Substitutions in a nanobody designed against a Rhodococcus ester cyclase

Ester cyclase target: MTTAKKLTDEERIAIQRQVVKTHIDGESNQDYDTVKATFVADDRIYFDSSPGGIHFDGPAGINEWYIILDSVLPDLHIDVTHQYDTVGASVVEMTASGTHSADFAGVPASGRHITWEAIVVFVFDEEEPDKLITERAYWDNDALIKRMKGEEAPPLMGLLTNPRR

Starting nanobody: QVQLVETGGGLVQAGGSLRLSCAASGNIDGIVFMGWYRQAPGKQRELVAAISRRGKAFYADSVQGRFTISRDNAKNAVYLQMNSLTPEDTAVYFCNALMQRGTGYLKLERYWGQGTQVTVSS

Structure prediction before any mutation:
């Protein structure tokens, strides 16, 4: 499809929800070719999770990030609890889990199954509204590191798994 | 300090094959992945293939199906089998290692080999 009709706001949001689902299901299935294909083919794309010291620019950086993610959490699984959409962006609350399988942030691979909660902002390209231009992720990095070390961390909020009205 | 030594480059006819090798030595604790980038004259360096410590391989679209990366953990080495070569594959190929050095956060250091020339003649 080289030319698209102008989309209504409702149509754009429906597309955004499908793209987010495709992206997250890809991560939970370790199908990173599918995940990467949800980004626009553009040097401007990036992934950022500054709480963990994580920032990767462009298609090459995105490739390197998913190699790292697959190494550290080869069985990554994500449960989406809530999603909030506006035209051009989707905000997702999620619970993520996986087995700590490679050195990360100075913590040797521990084999511990870890669970953490995150909020992720998916930003869509203006010219290709079915493609991501940016993904930004936020979590409690100190708690994540404690869980990897087998140290006591604050309990998960649990609110991400509860329905919102 | 990490040292990366590439071997196996050379001149080959279109349709031919080459195998590149790269061995890592020095302070190799913290290797996240190893692989190859390439740089043709007048172009930016681009990822060709990478392999994680667990053995999962990643490929650029332009080489998918023609190139195979593999690793030998005991030797801290990676190999790139390049088949069905075309003149567009002509470049200097650089071994790369991505290292994690941070505490409490992700801090990445990147190491490069000297490069090995691959020339594919038509």
């Amino acid at each position: 499809m080289t030319t698209a009709k102008k989309l209504t706001d409702e149509e754009r949001i429906a597309i955004q929800r499908q793209v987010v689902k495709t992206h997250i299901d890809g991560e939970s299935n370790q199908d990173y070719d599918t995940v990467k294909a949800t980004f626009v083919a553009d040097d401007r794309i990036y992934f950022d999770s500054s709480p963990g010291g994580i920032h990767f620019d462009g298609p090459a950086g995105i490739n390197e990030w998913y190699i790292i993610l697959d190494s550290v959490l080869p069985d990554l699984h994500i449960d989406v609890t809530h999603q909030y959409d506006t035209v051009g962006a989707s905000v997702v609350e999620m619970t993520a889990s996986g087995t700590h399988s490679a050195d990360f942030a100075g913590v040797p691979a521990s084999g511990r199954h870890i669970t953490w909660e995150a909020i992720v902002v998916f930003v869509f390209d203006e010219e290709e509204p079915d493609k991501l231009i940016t993904e930004r992720a936020y979590w409690d990095n100190d708690a994540l590191i404690k869980r990897m070390k087998g140290e006591e961390a604050p309990p998960l909020m649990g609110l991400l798994t509860n329905p919102r009205r | 300090q990490v040292q990366l030594v590439e071997t196996g480059g050379g001149l080959v006819q279109a349709g031919g094959s080459l195998r590149l090798s790269c061995a890592a030595s020095g302070n190799i604790d913290g290797i996240v992945f190893m692989g190859w980038y390439r740089q043709a004259p007048g172009k930016q360096r681009e990822l060709v293939a990478a392999i994680s410590r667990r053995g999962k391989a990643f490929y650029a679209d332009s080489v998918q199906g023609r190139f195979t990366i593999s690793r030998d953990n005991a030797k801290n080495a990676v190999y790139l089998q390049m088949n069905s070569l075309t003149p567009e594959d002509t470049a200097v190929y650089f071994c790369n290692a991505l290292m994690q050095r941070g505490t409490g956060y992700l801090k990445l250091e990147r190491y490069w080999g000297q490069g090995t020339q691959v020339t594919v003649s038509s």

The site combined a helical stretch of the target, where nonpolar I67 and I68 lay between acidic E64 and D70, with strand residues I54 and F56 and a loop from A102 to G106. Numbering is sequential along each chain, not by an antibody scheme, and residues belong to the nanobody unless assigned to the target. Nothing was assayed; all structures and effects on binding were predicted by a model.

Round 1 made K56R, F58V, Q100S and Y105T, leaving predicted target engagement comparable to that of the starting design. In CDR2, R56 kept the salt bridge to target D70 and reached target Y32, while V58 touched target N63 as well as I67. In CDR3, S100 replaced packing against target A105 with a hydrogen bond to its backbone. The added contacts brought no net gain, and the starting design remained the current lead.

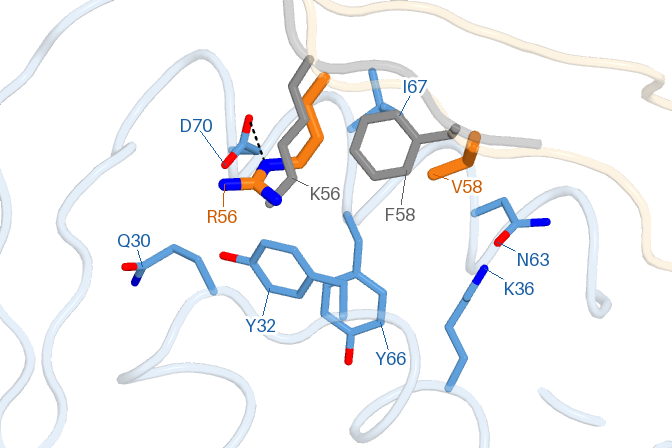
K56R and F58V near target Y32, N63, I67 and D70, with old side chains gray, new ones orange and target residues blue. Throughout, dashed lines are the polar contacts of just the one model drawn; the text follows the consensus of the predictions, so the two can differ.

With V32L in round 2, modelled binding came out stronger than for the current lead. Like valine, this CDR1 leucine rested against target I68, but its backbone also hydrogen-bonded to target S71. The R53 backbone gained a bond to that serine too, and S52 one to target D70, although K56 lost its salt bridge. The longer side chain may have reseated the loops on the helix. V32L was carried forward.

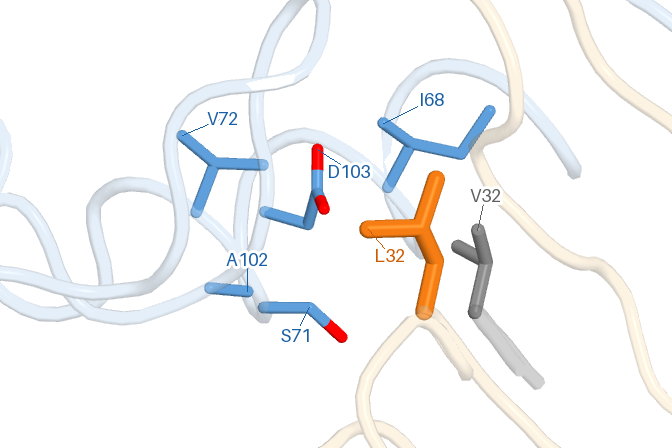
V32L beside target I68, S71 and V72.

Round 3, combining F58L, Y105F, L108E and R110N, was likely a large setback. No reliable complex emerged, so only the old contacts offered clues. L108 had lain against target F56 and I68, a poor setting for a carboxylate, and R110 had formed a salt bridge with target E64 that asparagine could not replace.

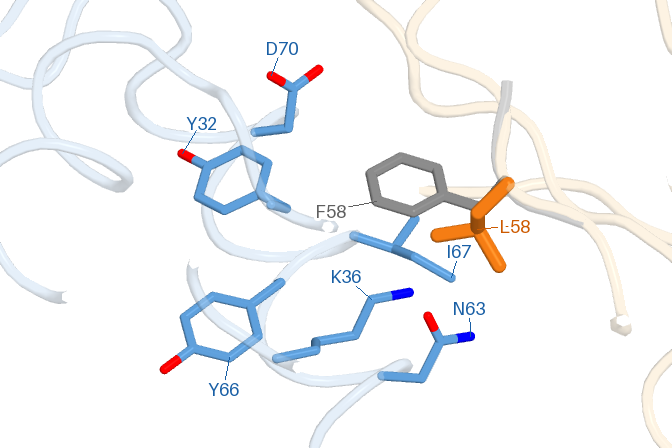
F58L overlaid on the earlier pose, near target Y32, Y66 and I67.

The L32Q, R54K, F58Y and L106F variant of round 4 was expected to bind more weakly than the current lead. Q32 left target I68 and S71 for target D103, and K54 gave up the arginine's salt bridge to target D70 and contact with target P74. These losses apparently outweighed a hydrogen bond from Y58 to target D70 and broader nonpolar packing by F106.

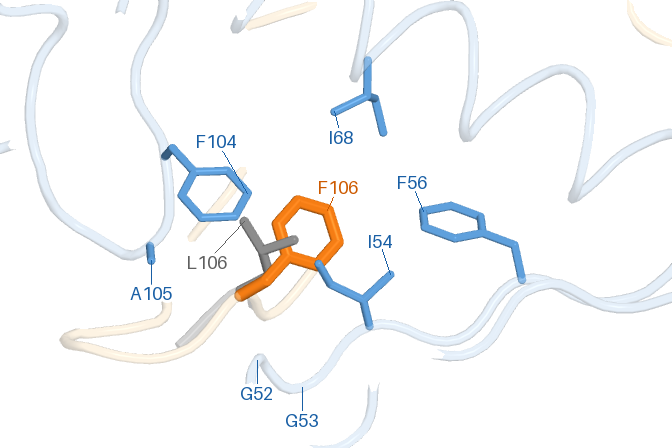
L106F among target I54, F56, I68 and F104.

For S52R and Y105L in round 5, computed binding was far lower, and the nanobody could not be placed with confidence. S52 had sat close against target D70 and S71, whereas Y105 had only grazed the target. Crowding by the long arginine seemed the likelier cause, though it was not tested alone.

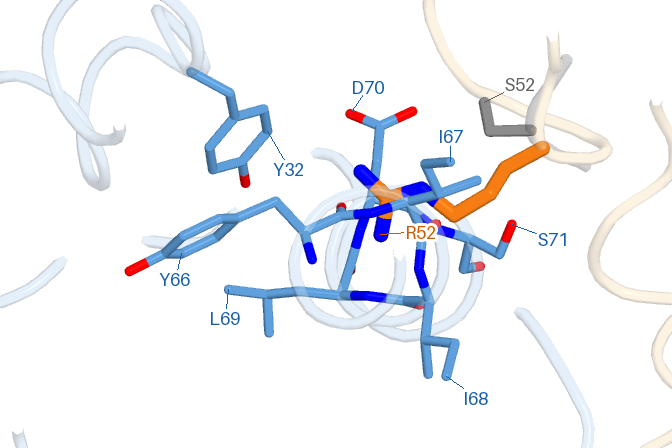
S52R overlaid on the earlier pose, near target I67, D70 and S71.

The R53M and L106A mutant of round 6 was predicted to bind less avidly than the current lead. M53 kept the backbone bond to target S71 but lost touch with target A102. A106 still met target I54 and F104, presumably burying less nonpolar surface, and F58 lost its contacts with target Y32 and Y66.

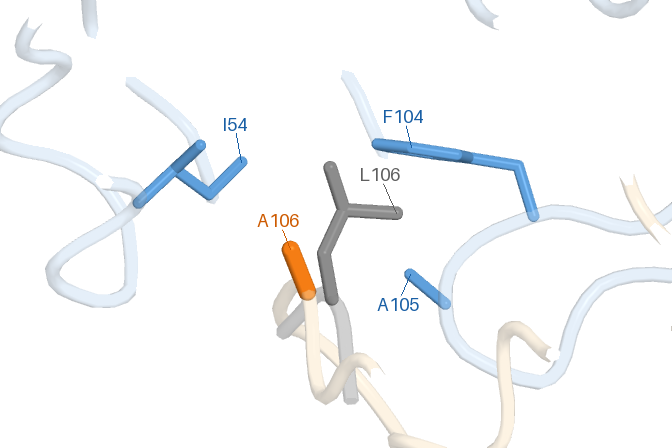
L106A beside target I54, F104 and A105.

Round 7 made R53G, K56R, Q100S and L106F, and predicted engagement improved. F106 added target F56 and I68 to the leucine's partners, target I54 and F104, and bonded backbone to backbone with target G52. R56 formed a salt bridge with target D70, S100 bonded to the backbone of target A105, and G53 kept the bond to target S71 without a side chain. The ring seemed suited to that hydrophobic cluster, but it had not rescued round 4, and no substitution could take sole credit. All four were kept.

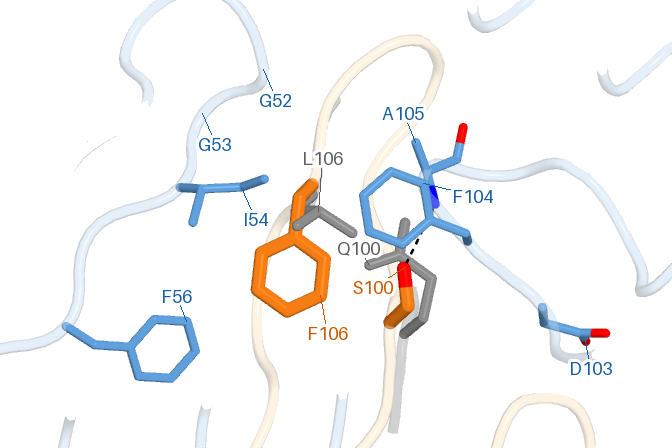
L106F and Q100S near target G52, I54, F56, F104 and A105.

With S52N and F58I in round 8, modelled binding came out stronger than for the current lead. Serine had hydrogen-bonded only to target D70; asparagine, whose amide both donates and accepts, also reached target S71 and the backbone of target I67. I58 stayed on target I67 while shifting from target D70 to N63 and E64. Both substitutions went forward.

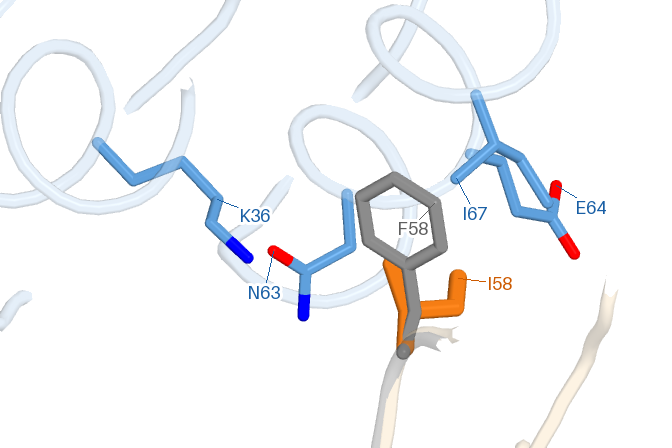
F58I near target N63, E64 and I67, with the old binder overlaid on the new pose.

Round 9, comprising G30R, Y105F, F106I and R110G, was likely a major step back. I106 lost the ring's contacts with target F56 and I68 and the backbone bond to target G52, while G110 abandoned the salt bridge to target E64. A new salt bridge from R30 to target D103 evidently did not compensate.

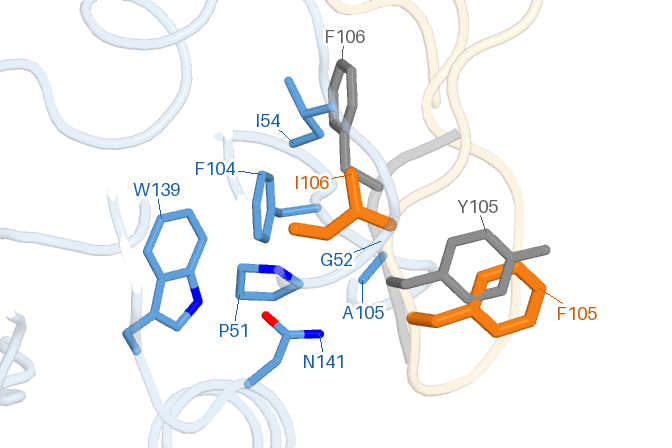
F106I and Y105F near target G52, I54, F104 and N141.

Round 10 tried L32N, F33Y, F106A and L108G, a variant expected to bind much more weakly than the current lead. A106 and G108 had no lasting hold on the target, and N32 only brushed the helix where leucine had packed. Y33 gained a hydrogen bond to target E64, probably a small return for so much lost nonpolar contact.

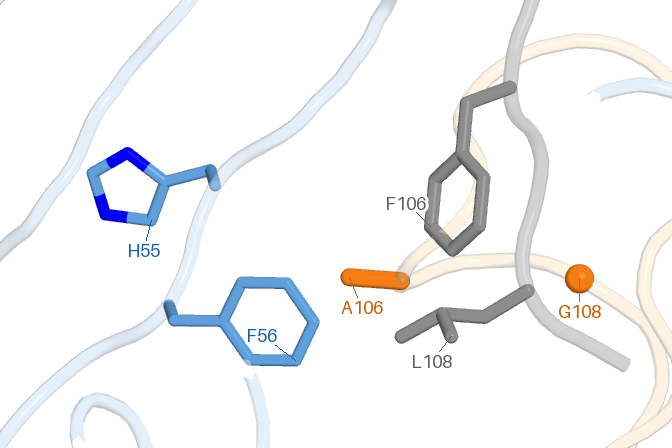
F106A and L108G near target H55 and F56, with the old binder overlaid on the new pose.

For N52Y and S100R in round 11, computed binding was far lower. The model found no convincing placement. Both substitutions put large side chains where compact ones had bonded to the target backbone, at I67 and A105. As in round 5, lack of room was a plausible explanation.

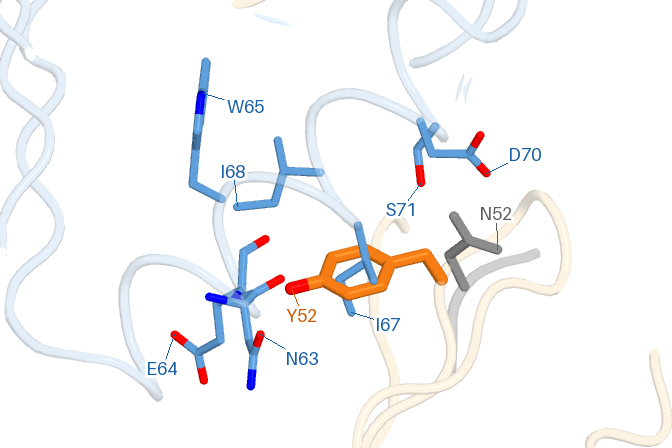
N52Y overlaid on the earlier pose, near target I67, D70 and S71.

The F33V, I58F, S100G and R110E mutant of round 12 was predicted to bind less avidly than the current lead. Of the target residues previously held at those positions, V33 kept only I67 and F58 only N63. G100 lost its grip on the target loop, and E110 replaced the partner of target E64 with a like charge that made no stable contact.

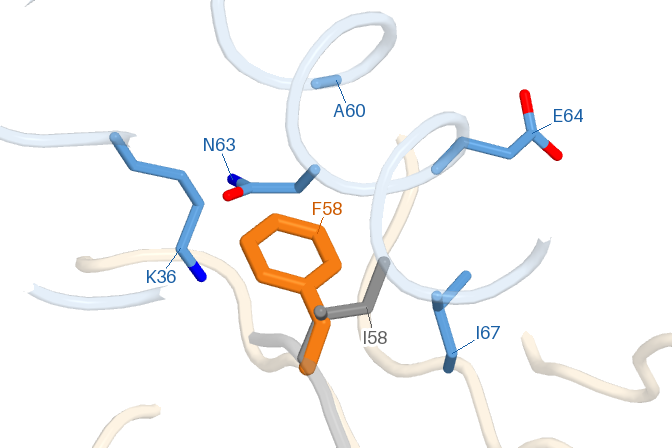
I58F beside target N63, E64 and I67.

Round 13 made G30M and L108I, and predicted engagement fell. M30 packed against target D103, which glycine had scarcely reached, and I108 met target F56 as leucine had. The contacts did not explain the decline.

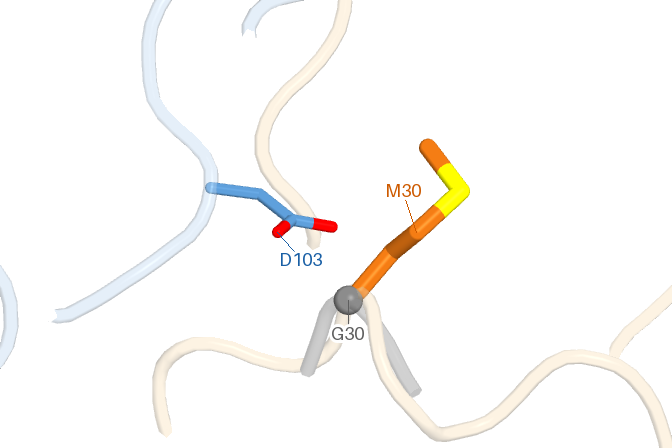
G30M beside target D103.

With I58L and F106Y in round 14, modelled binding came out weaker than for the current lead. Y106 hydrogen-bonded to target N141 but left target F56 and I68 and lost the backbone bond to target G52. G104 lost its own bonds to target A105 and N141, and L58 no longer touched target E64. The hydroxyl may have drawn the ring out of its nonpolar seat.

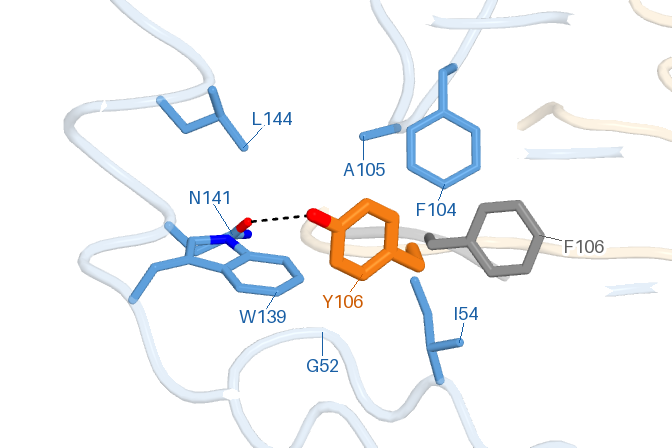
F106Y among target I54, F104, W139 and N141.

T103S, in round 15, was likely a wash. Threonine and serine both merely skimmed target A105, so the methyl group appeared to contribute little. The current lead kept T103.

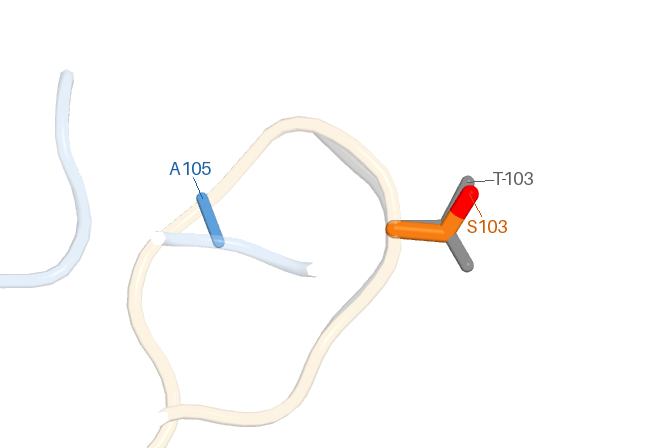
T103S beside target A105.

The L32Y, I58L, F106I and L108Q variant of round 16 was expected to bind less tightly than the current lead. Y32 stayed on target I68 but exchanged the bond to target S71 for one to the backbone of target D103. I106 again missed target F56 and I68, and L58 missed target E64. Q108 still touched target F56, though a polar amide probably suited that ring less well.

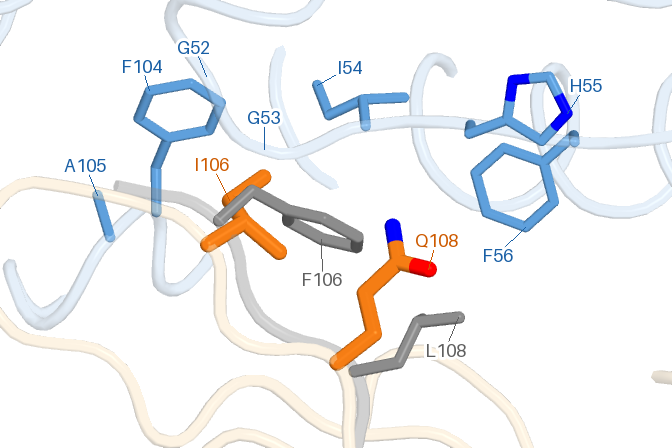
F106I and L108Q near target I54, F56 and F104.

For L32S, N52S, I58M and R110H in round 17, computed binding was much lower. S32 hardly reached target I68, S52 made none of the asparagine's hydrogen bonds, and M58 moved from target N63 and E64 toward Y66. H110, shorter than arginine and mostly uncharged, lost the salt bridge to target E64.

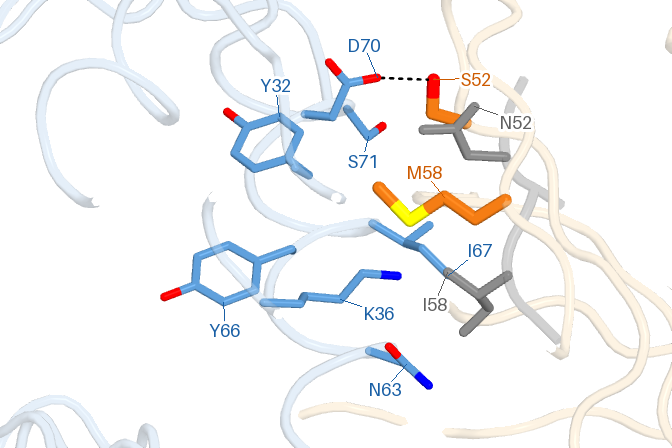
I58M and N52S near target Y66, I67, D70 and S71.

The A50I and L98A mutant of round 18 was predicted to bind more avidly than the current lead. A50 had only just reached target I67, whereas I50 packed against target N63, E64 and I67. A98 gave up contact with target I68, and I58 with target E64. Filling space beside the helix plausibly outweighed these losses, although the two substitutions were not separated. Both were kept.

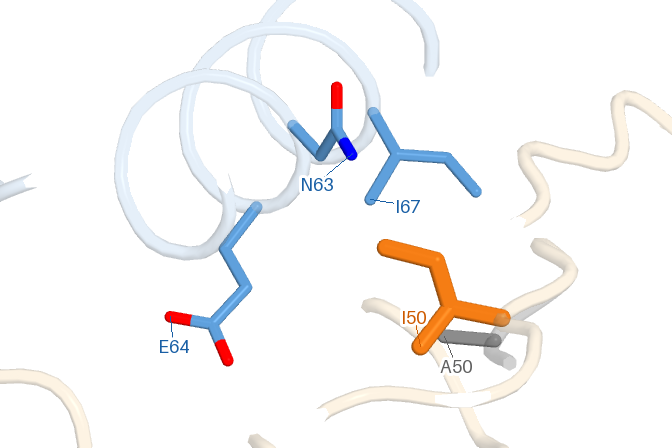
A50I beside target N63, E64 and I67.

That design was the best overall, with predicted binding far better than at the start. It carried V32L, A50I, S52N, R53G, K56R, F58I, L98A, Q100S and L106F.

Final nanobody: QVQLVETGGGLVQAGGSLRLSCAASGNIDGILFMGWYRQAPGKQRELVAIINGRGRAIYADSVQGRFTISRDNAKNAVYLQMNSLTPEDTAVYFCNAAMSRGTGYFKLERYWGQGTQVTVSS

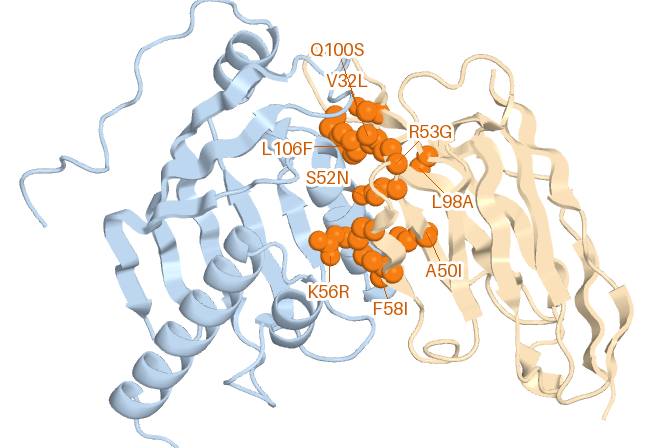
The final complex, with the target pale blue, the nanobody pale orange and side chains that differ from the start as orange spheres.

The predictions favored nonpolar cover for target I67 and I68, supplied by L32, F33, I50 and I58, together with phenylalanine at 106 and leucine at 108 against the cluster around target F56. Beside this core they favored arginines opposite the acids, R54 and R56 at target D70 and R110 at target E64, which also bonded to framework Y37. Compact N52 and S100 and the backbones of G104 and F106 provided close hydrogen bonds. Most of this evidence came from combined substitutions, but it argued against bulky residues at 52, polar ones at 32 or 108, a smaller side chain or added hydroxyl at 106, and loss of the positive charge at 110.